# Mutating a minibinder against a Methanosphaera DUF3850 protein

The target was a DUF3850 domain-containing protein from an unclassified Methanosphaera: MKKNEEFWNASEGDFIEGELIEITDNIGKYSNRIYKIRTENKIFCIWESVELKELFENVERGDRIYLKYIGTTDCGEYYKKNYELKIL

The starting design was a 79-residue minibinder: SEALEELEKMRDILQEWVQKGFDKEPITLEELRKRLANAYKRRGGKITVSDEDLAKFFTEDIVEDVVNGGEEEYLKQNQ

Backbone model:
Amino acid sequence: MKKNEEFWNASEGDFIEGELIEITDNIGKYSNRIYKIRTENKIFCIWESVELKELFENVERGDRIYLKYIGTTDCGEYYKKNYELKIL
Amino acid sequence: SEALEELEKMRDILQEWVQKGFDKEPITLEELRKRLANAYKRRGGKITVSDEDLAKFFTEDIVEDVVNGGEEEYLKQNQ
Repeated sequence: MKKNEEFWNASEGDFIEGELIEITDNIGKYSNRIYKIRTENKIFCIWESVELKELFENVERGDRIYLKYIGTTDCGEYYKKNYELKIL
Repeated sequence: SEALEELEKMRDILQEWVQKGFDKEPITLEELRKRLANAYKRRGGKITVSDEDLAKFFTEDIVEDVVNGGEEEYLKQNQ
């Protein structure tokens, strides 16, 4: 069965509202996890980062959340993505 | 080789940046290569590779693979 999953390709200020349905096991070279958020039409996948791990610390599977991509900040060596999360 | 070791350490730096939320969209590929080399030097690395070697190693495809590593393959397994 097709799961209708895609990785979230957000522009500054975009947000999603949905249910956290899965946090994968560590996968890939850096043992990153994927957060899966179900909306009405699709499941958005988001690679865990240091910031997202902190934001999702108190979020459990089944929680309905609001997740906003704020934009990037200049960390000197590179530009870092930033987010805002609310448990609804 | 010594040159390959330098390039692989720079790739490790890029992978570290990705874990910290790196966004490649604001910068060009050429600028990314310069930033990686500079980061390697700031961490005590000695650069012996040429700009040509950097460009041959950090192609658009390789950078995309590091930055978005495994997205396409993950989706294939789960569709």

The site had two main parts. The target's Glu77 to Lys81 stretch, a loop running into a strand, met binder residues 17 to 27 and the arginines of helix 2. A hydrophobic patch formed by the target's Phe7, Ile27, Ile34 and Trp47 met binder helix 4.

All structures here, and all gains, losses and ties, were computed estimates rather than measurements. Each variant was built on the current lead, meaning the best design up to that point.

## 1. R35L + L75W

Binder Arg35, in helix 2, hydrogen-bonded to the target backbone at Gly76 and Glu77, while Leu75, in helix 4, rested on target Phe7. With both mutations, recognition of the target was predicted to deteriorate, and the pair was dropped. No reliable binding mode emerged. Leucine cannot supply arginine's side-chain hydrogen bonds, though the bulky tryptophan may also have been responsible.

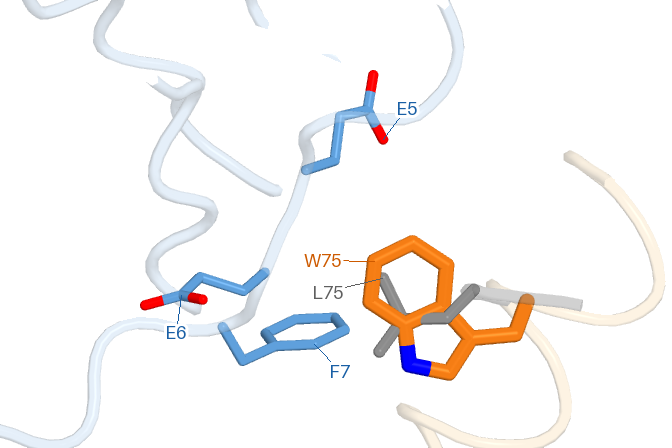
L75W near target Glu5, Glu6 and Phe7, with the old side chain gray, the new one orange and target residues blue. The close-ups each come from a single predicted structure, whose polar contacts are dashed; the text counts only contacts that most of the models share.

## 2. D12I

Binder Asp12, in helix 1, had no persistent contact with the target. Relative to the current lead, D12I left the predicted association about the same and was not kept. Isoleucine found no partner either, which suggested that this position lay outside the working interface.

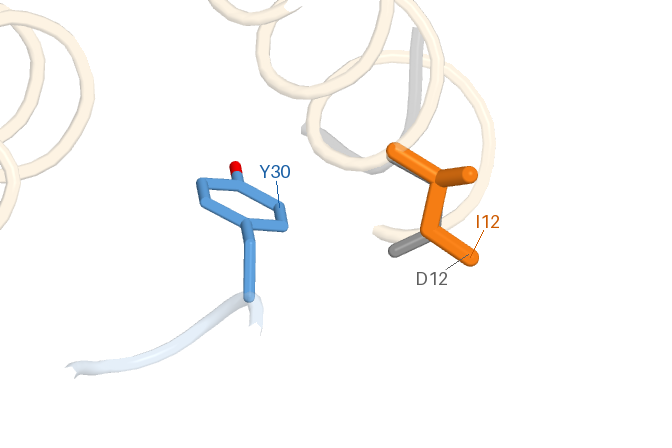
D12I, shown with target Tyr30.

## 3. R35P

Here binder Arg35, which bonded to the target's Gly76 and Glu77 backbone, was replaced alone. The binder with R35P was a far weaker predicted hit than the current lead and was discarded. It could not be placed with confidence. Proline both removes the hydrogen-bonding side chain and tends to break helices, so the damage was probably twofold.

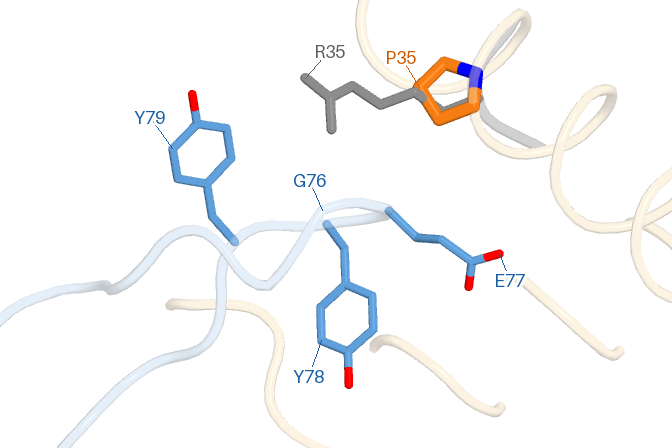
R35P overlaid on the earlier design's pose, with target Gly76, Glu77, Tyr78 and Tyr79.

## 4. E16Y + E71V

Binder Glu16, in helix 1, had no regular partner, whereas Glu71, in helix 4, lay against target Phe7 and Trp47 and hydrogen-bonded to the latter. With these mutations, recognition was expected to deteriorate, so the lead stood. The complex was poorly defined. Valine is short, nonpolar and a mediocre helix former, making it the likelier cause, although it was not tested alone.

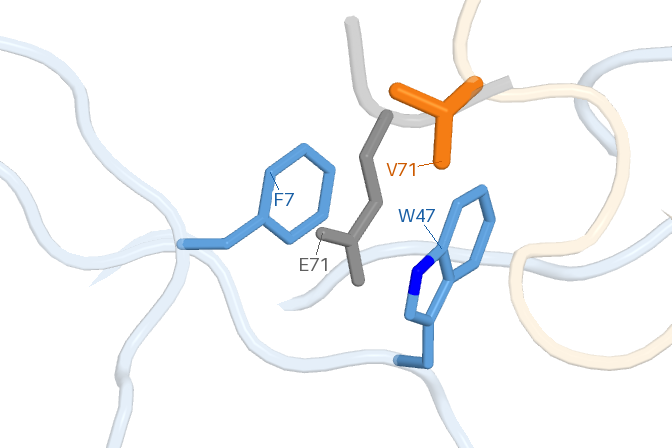
E71V beside target Phe7 and Trp47.

## 5. G21Q + E71M

Binder Gly21, in the loop after helix 1, paired backbone to backbone with target Lys81, and Glu71 touched target Phe7 and Trp47. Relative to the current lead, the pair greatly weakened the predicted association and was rejected. No dependable pose remained. Glutamine may have disturbed the loop, or methionine may have lacked a polar tip useful beside target Trp47.

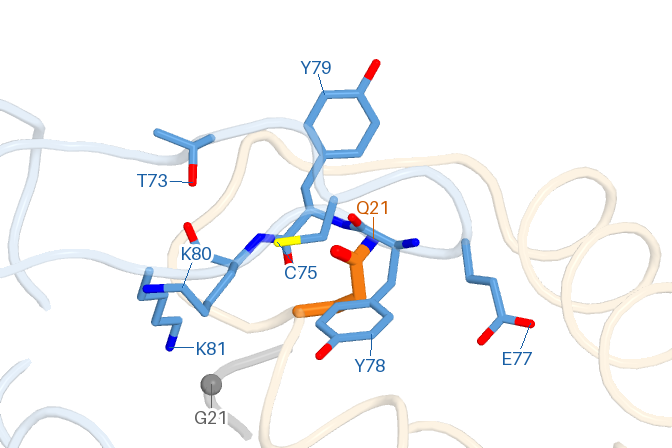
G21Q overlaid on the earlier pose, with target residues including Tyr79, Lys80 and Lys81.

## 6. Q19E

Binder Gln19, late in helix 1, shared a backbone hydrogen bond with target Val50. The Q19E binder was a weaker predicted hit than the current lead, so glutamine stayed. Glu19 only grazed target Tyr30, Asn32, Glu48, Ser49 and Val50. Since the two side chains have similar shapes, the new charge near target Glu48 was a plausible cause.

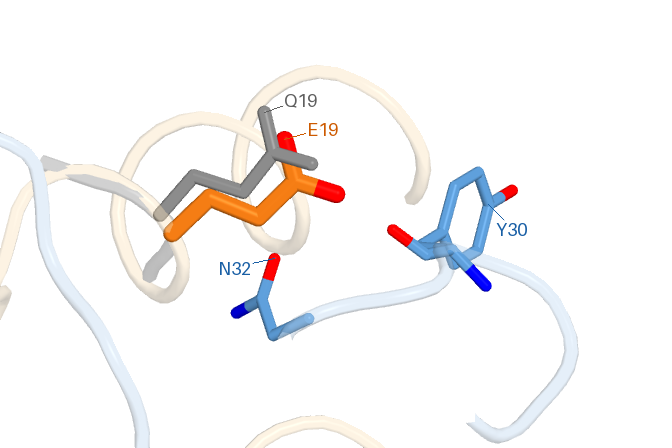
Q19E beside target Tyr30 and Asn32.

## 7. R42H

Binder Arg42, in helix 2, leaned on target Glu77 and formed a salt bridge with it. With R42H, recognition was predicted to continue essentially unaltered, and the lead was retained. Histidine made no lasting contact. The bridge seemed dispensable, perhaps because binder Trp17, Arg35 and Arg43 also engaged that glutamate.

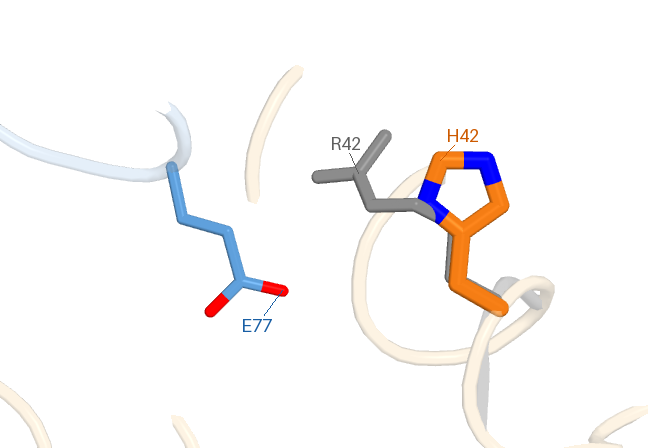
R42H, shown with target Glu77.

## 8. P26S

Binder Pro26, in the loop after helix 1, sat against target Tyr79. Relative to the current lead, P26S strengthened the predicted association and was carried forward. Serine kept that contact, while binder Ile27 lost its own with the same tyrosine. The contacts did not explain the gain, though a less constrained loop may have helped.

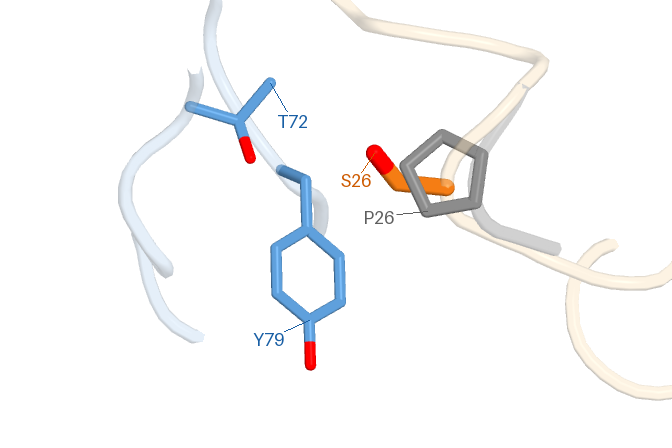
P26S beside target Thr72 and Tyr79.

## 9. W17H + G21W

Binder Trp17, in helix 1, covered target Glu77 and Tyr78 and hydrogen-bonded to the glutamate, while Gly21 paired with target Lys81. The double mutant was a far weaker predicted hit than the current lead and was dropped. Its placement was uncertain. Histidine offers less packing surface, and tryptophan could have crowded the loop, so either might have been responsible.

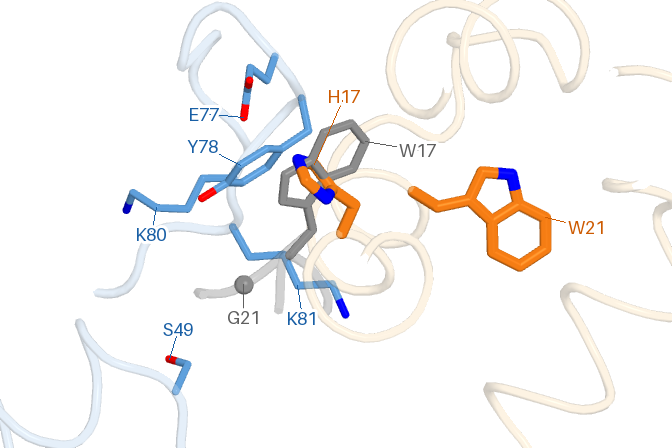
W17H + G21W overlaid on the earlier pose, with target Ser49, Glu77, Tyr78, Lys80 and Lys81.

## 10. Y74D

Binder Tyr74, in helix 4, nestled against the target's Phe7, Ile27 and Ile34 and hydrogen-bonded to its Glu5 and Lys36. With Y74D, recognition was expected to deteriorate sharply, so tyrosine stayed. No convincing complex formed. A small carboxylate probably could neither cover this hydrophobic patch nor tolerate burial there.

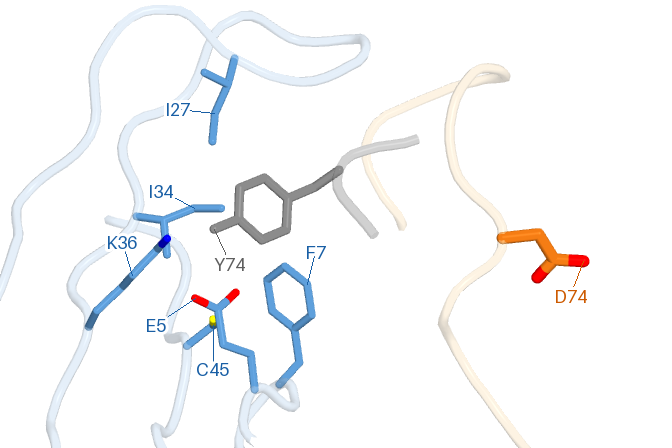
Y74D overlaid on the earlier pose, with target residues including Phe7, Ile27, Ile34 and Lys36.

## 11. Q19E + L75I

Binder Gln19 bonded to the target's Val50 backbone, and Leu75 touched target Phe7. Relative to the current lead, the pair weakened the modelled association and was not kept. Glu19 retained the backbone bond this time, but Ile75 left Phe7 and merely brushed target Met1. Lost packing may have contributed, although Q19E had already been unfavorable alone.

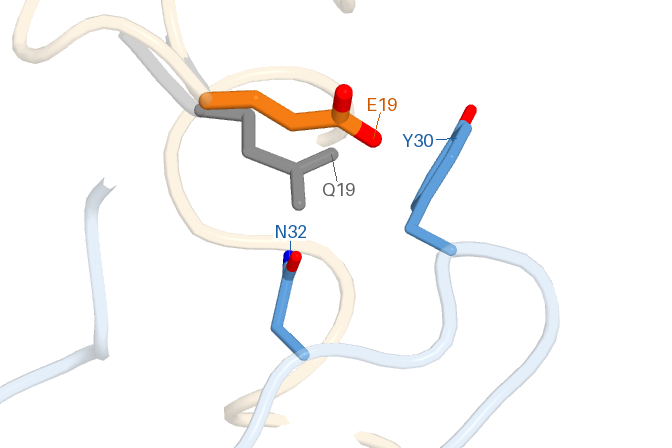
Q19E, shown with target Tyr30 and Asn32.

## 12. E71Q

In the current lead, binder Glu71 lay against target Phe7 and Trp47 without its original hydrogen bond. The binder with E71Q was a stronger predicted hit and became the lead. Glutamine preserved the packing and restored the bond to Trp47. A neutral amide was probably easier than a charge to bury beside these aromatic rings.

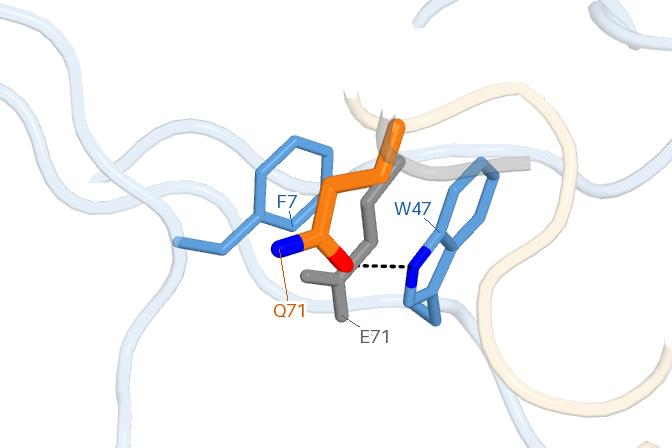
E71Q beside target Phe7 and Trp47.

## 13. D53E + G69E

Binder Asp53, in helix 3, had no stable target contact, and Gly69, in helix 4, only skimmed target Tyr30 and Trp47. With both mutations, recognition was predicted to improve, and both were adopted.

Neither glutamate engaged the target consistently, but contacts shifted elsewhere. Binder Gln19 gained packing against target Tyr30, Ser26 a hydrogen bond to target Thr72, and Arg35 a salt bridge with target Asp74. Meanwhile, binder Asp65 lost its bridge to target Lys29, Val66 its contact with target Tyr30, and Gln71 its bond to target Trp47. The binder may have settled differently, but neither mutation could be credited alone.

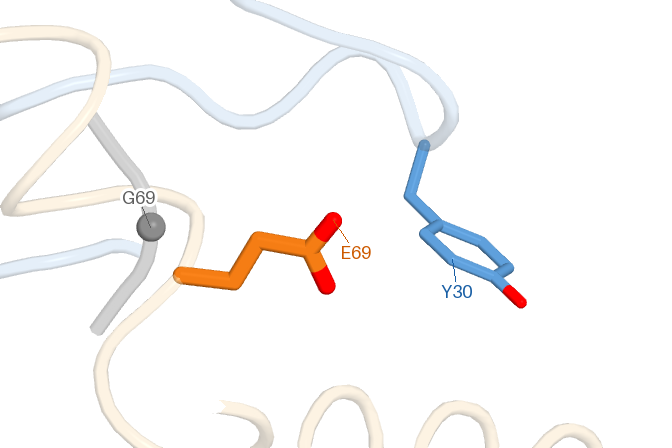
G69E, shown with target Tyr30.

## 14. L4K + G21D

Binder Leu4, in helix 1, had no steady partner on the target, and Gly21 made its backbone bond to target Lys81. Relative to the current lead, the pair strengthened the predicted association and was carried forward.

Lys4 remained uninvolved. Asp21 kept the backbone bond, lay against target Lys80, and hydrogen-bonded to target Ser49 and the Glu51 backbone. Aspartate suits the exposed amides at the start of a helix, which may have outweighed repulsion from the Glu51 side chain. The contacts pointed to G21D, but its effect was not isolated.

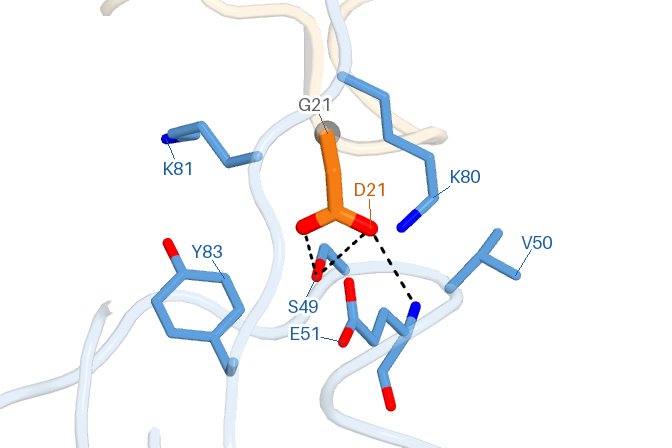
G21D among target Ser49, Val50, Glu51, Lys80, Lys81 and Tyr83.

## 15. D23W + L75I

Binder Asp23, in the loop, touched target Thr72, Tyr79 and Lys81 and paired with the Tyr79 backbone. Binder Leu75 contacted target Met1 and Phe7. This variant was a far weaker predicted hit than the current lead and was discarded. It had no trustworthy pose. Tryptophan may have disrupted the backbone pairing, with isoleucine possibly costing packing as well.

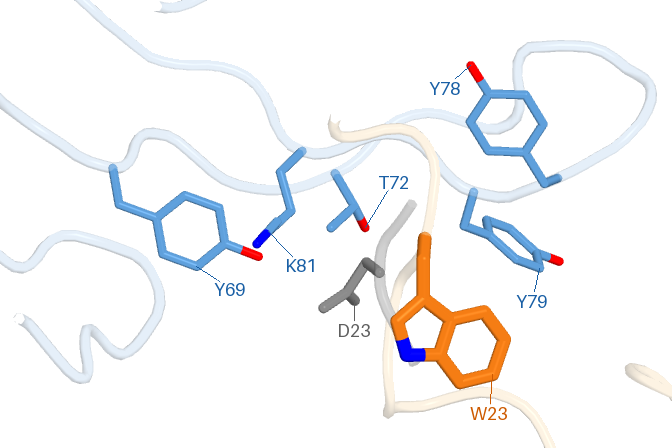
D23W overlaid on the earlier pose, with target Tyr69, Thr72, Tyr78, Tyr79 and Lys81.

## 16. F22V + R35Q

Binder Phe22, in the loop, rested on target Tyr78, while Arg35 bridged to target Asp74 and bonded to the Gly76 and Glu77 backbone. With both replaced, recognition was expected to deteriorate severely, and the lead stood. No clear binding mode survived. Losing the aromatic ring, the positive charge or both could have explained it.

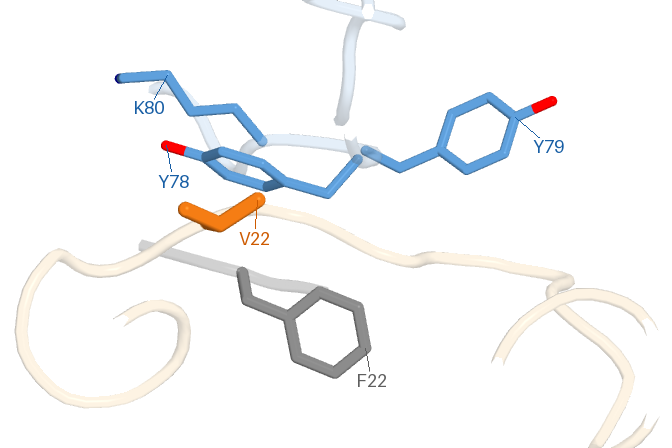
F22V overlaid on the earlier pose, with target Tyr78, Tyr79 and Lys80.

## 17. S26W + Q71N

Binder Ser26 hydrogen-bonded to target Thr72 and touched Tyr79, while binder Gln71 lay on target Phe7 and Trp47. Relative to the current lead, the pair greatly weakened the computed association and was rejected. The binder's position became uncertain. Tryptophan may have been too large for the loop site, and asparagine too short to reach the aromatic patch.

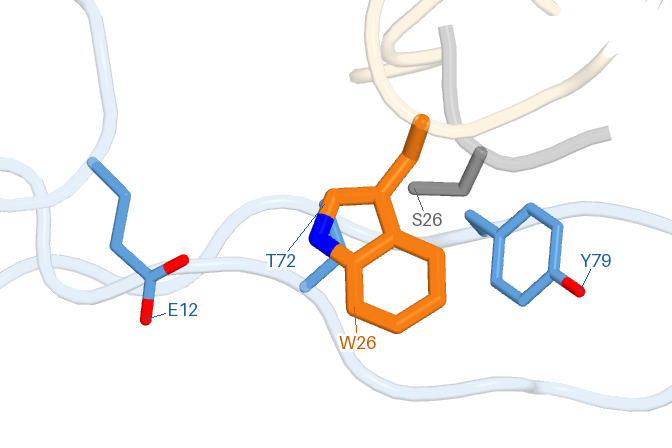
S26W near target Glu12, Thr72 and Tyr79.

## 18. D21S + Q79R

Binder Asp21 engaged target Ser49, Glu51, Lys80 and Lys81, whereas the binder's terminal Gln79 scarcely reached target Met1. The double mutant was a far weaker predicted hit than the current lead and was dropped. No reliable complex emerged. Losing aspartate's polar network seemed the likelier cause, though the arginine could not be excluded.

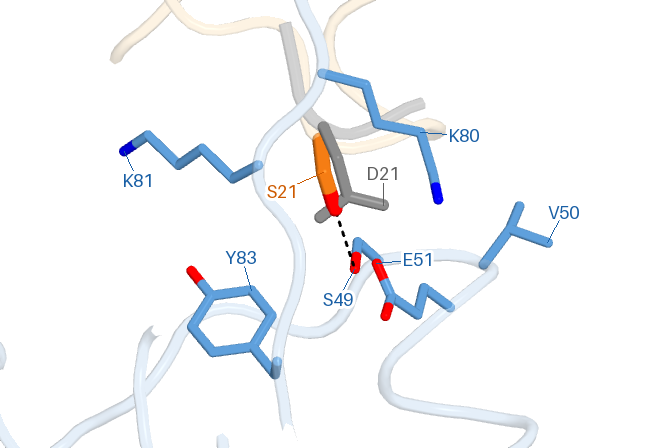
D21S among target Ser49, Val50, Glu51, Lys80, Lys81 and Tyr83.

## The resulting design

The best design carried L4K + G21D + P26S + D53E + G69E + E71Q: SEAKEELEKMRDILQEWVQKDFDKESITLEELRKRLANAYKRRGGKITVSDEELAKFFTEDIVEDVVNEGQEEYLKQNQ

It was predicted to bind far better than the start, with a confidently modelled interface.

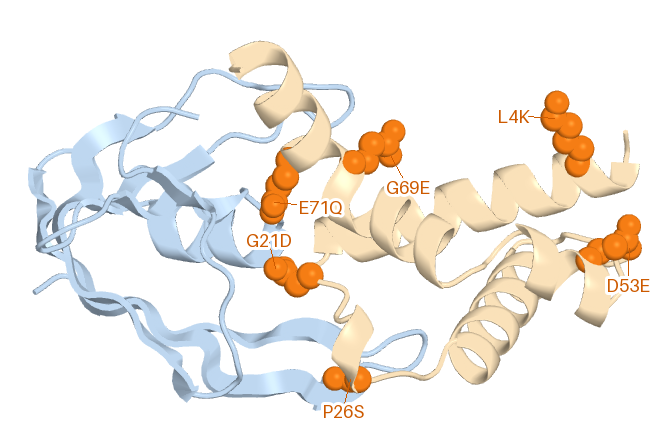
The final complex, with the target pale blue, the binder pale orange and side chains that differ from the start as orange spheres.

## What the target wanted

The predictions favored a binder loop that paired with the target's Tyr79 and Lys81 backbone, carrying aspartate at binder positions 21 and 23 and serine at 26. Around it, the binder's aromatic Trp17 and Phe22 covered target Tyr78, and its Arg35 held the acidic target stretch from Asp74 to Glu77. Binder Arg42 appeared more expendable.

At the patch around target Phe7, the favored binder residues were tyrosine at 74, leucine at 75 and neutral glutamine at 71.

The clearest things to avoid in the binder, each tested alone, were proline at 35, aspartate at 74 and glutamate at 19. Tryptophan at 21, 23 or 26 and smaller side chains at 17, 22 or 71 were also disfavored in the predictions, though only as members of pairs.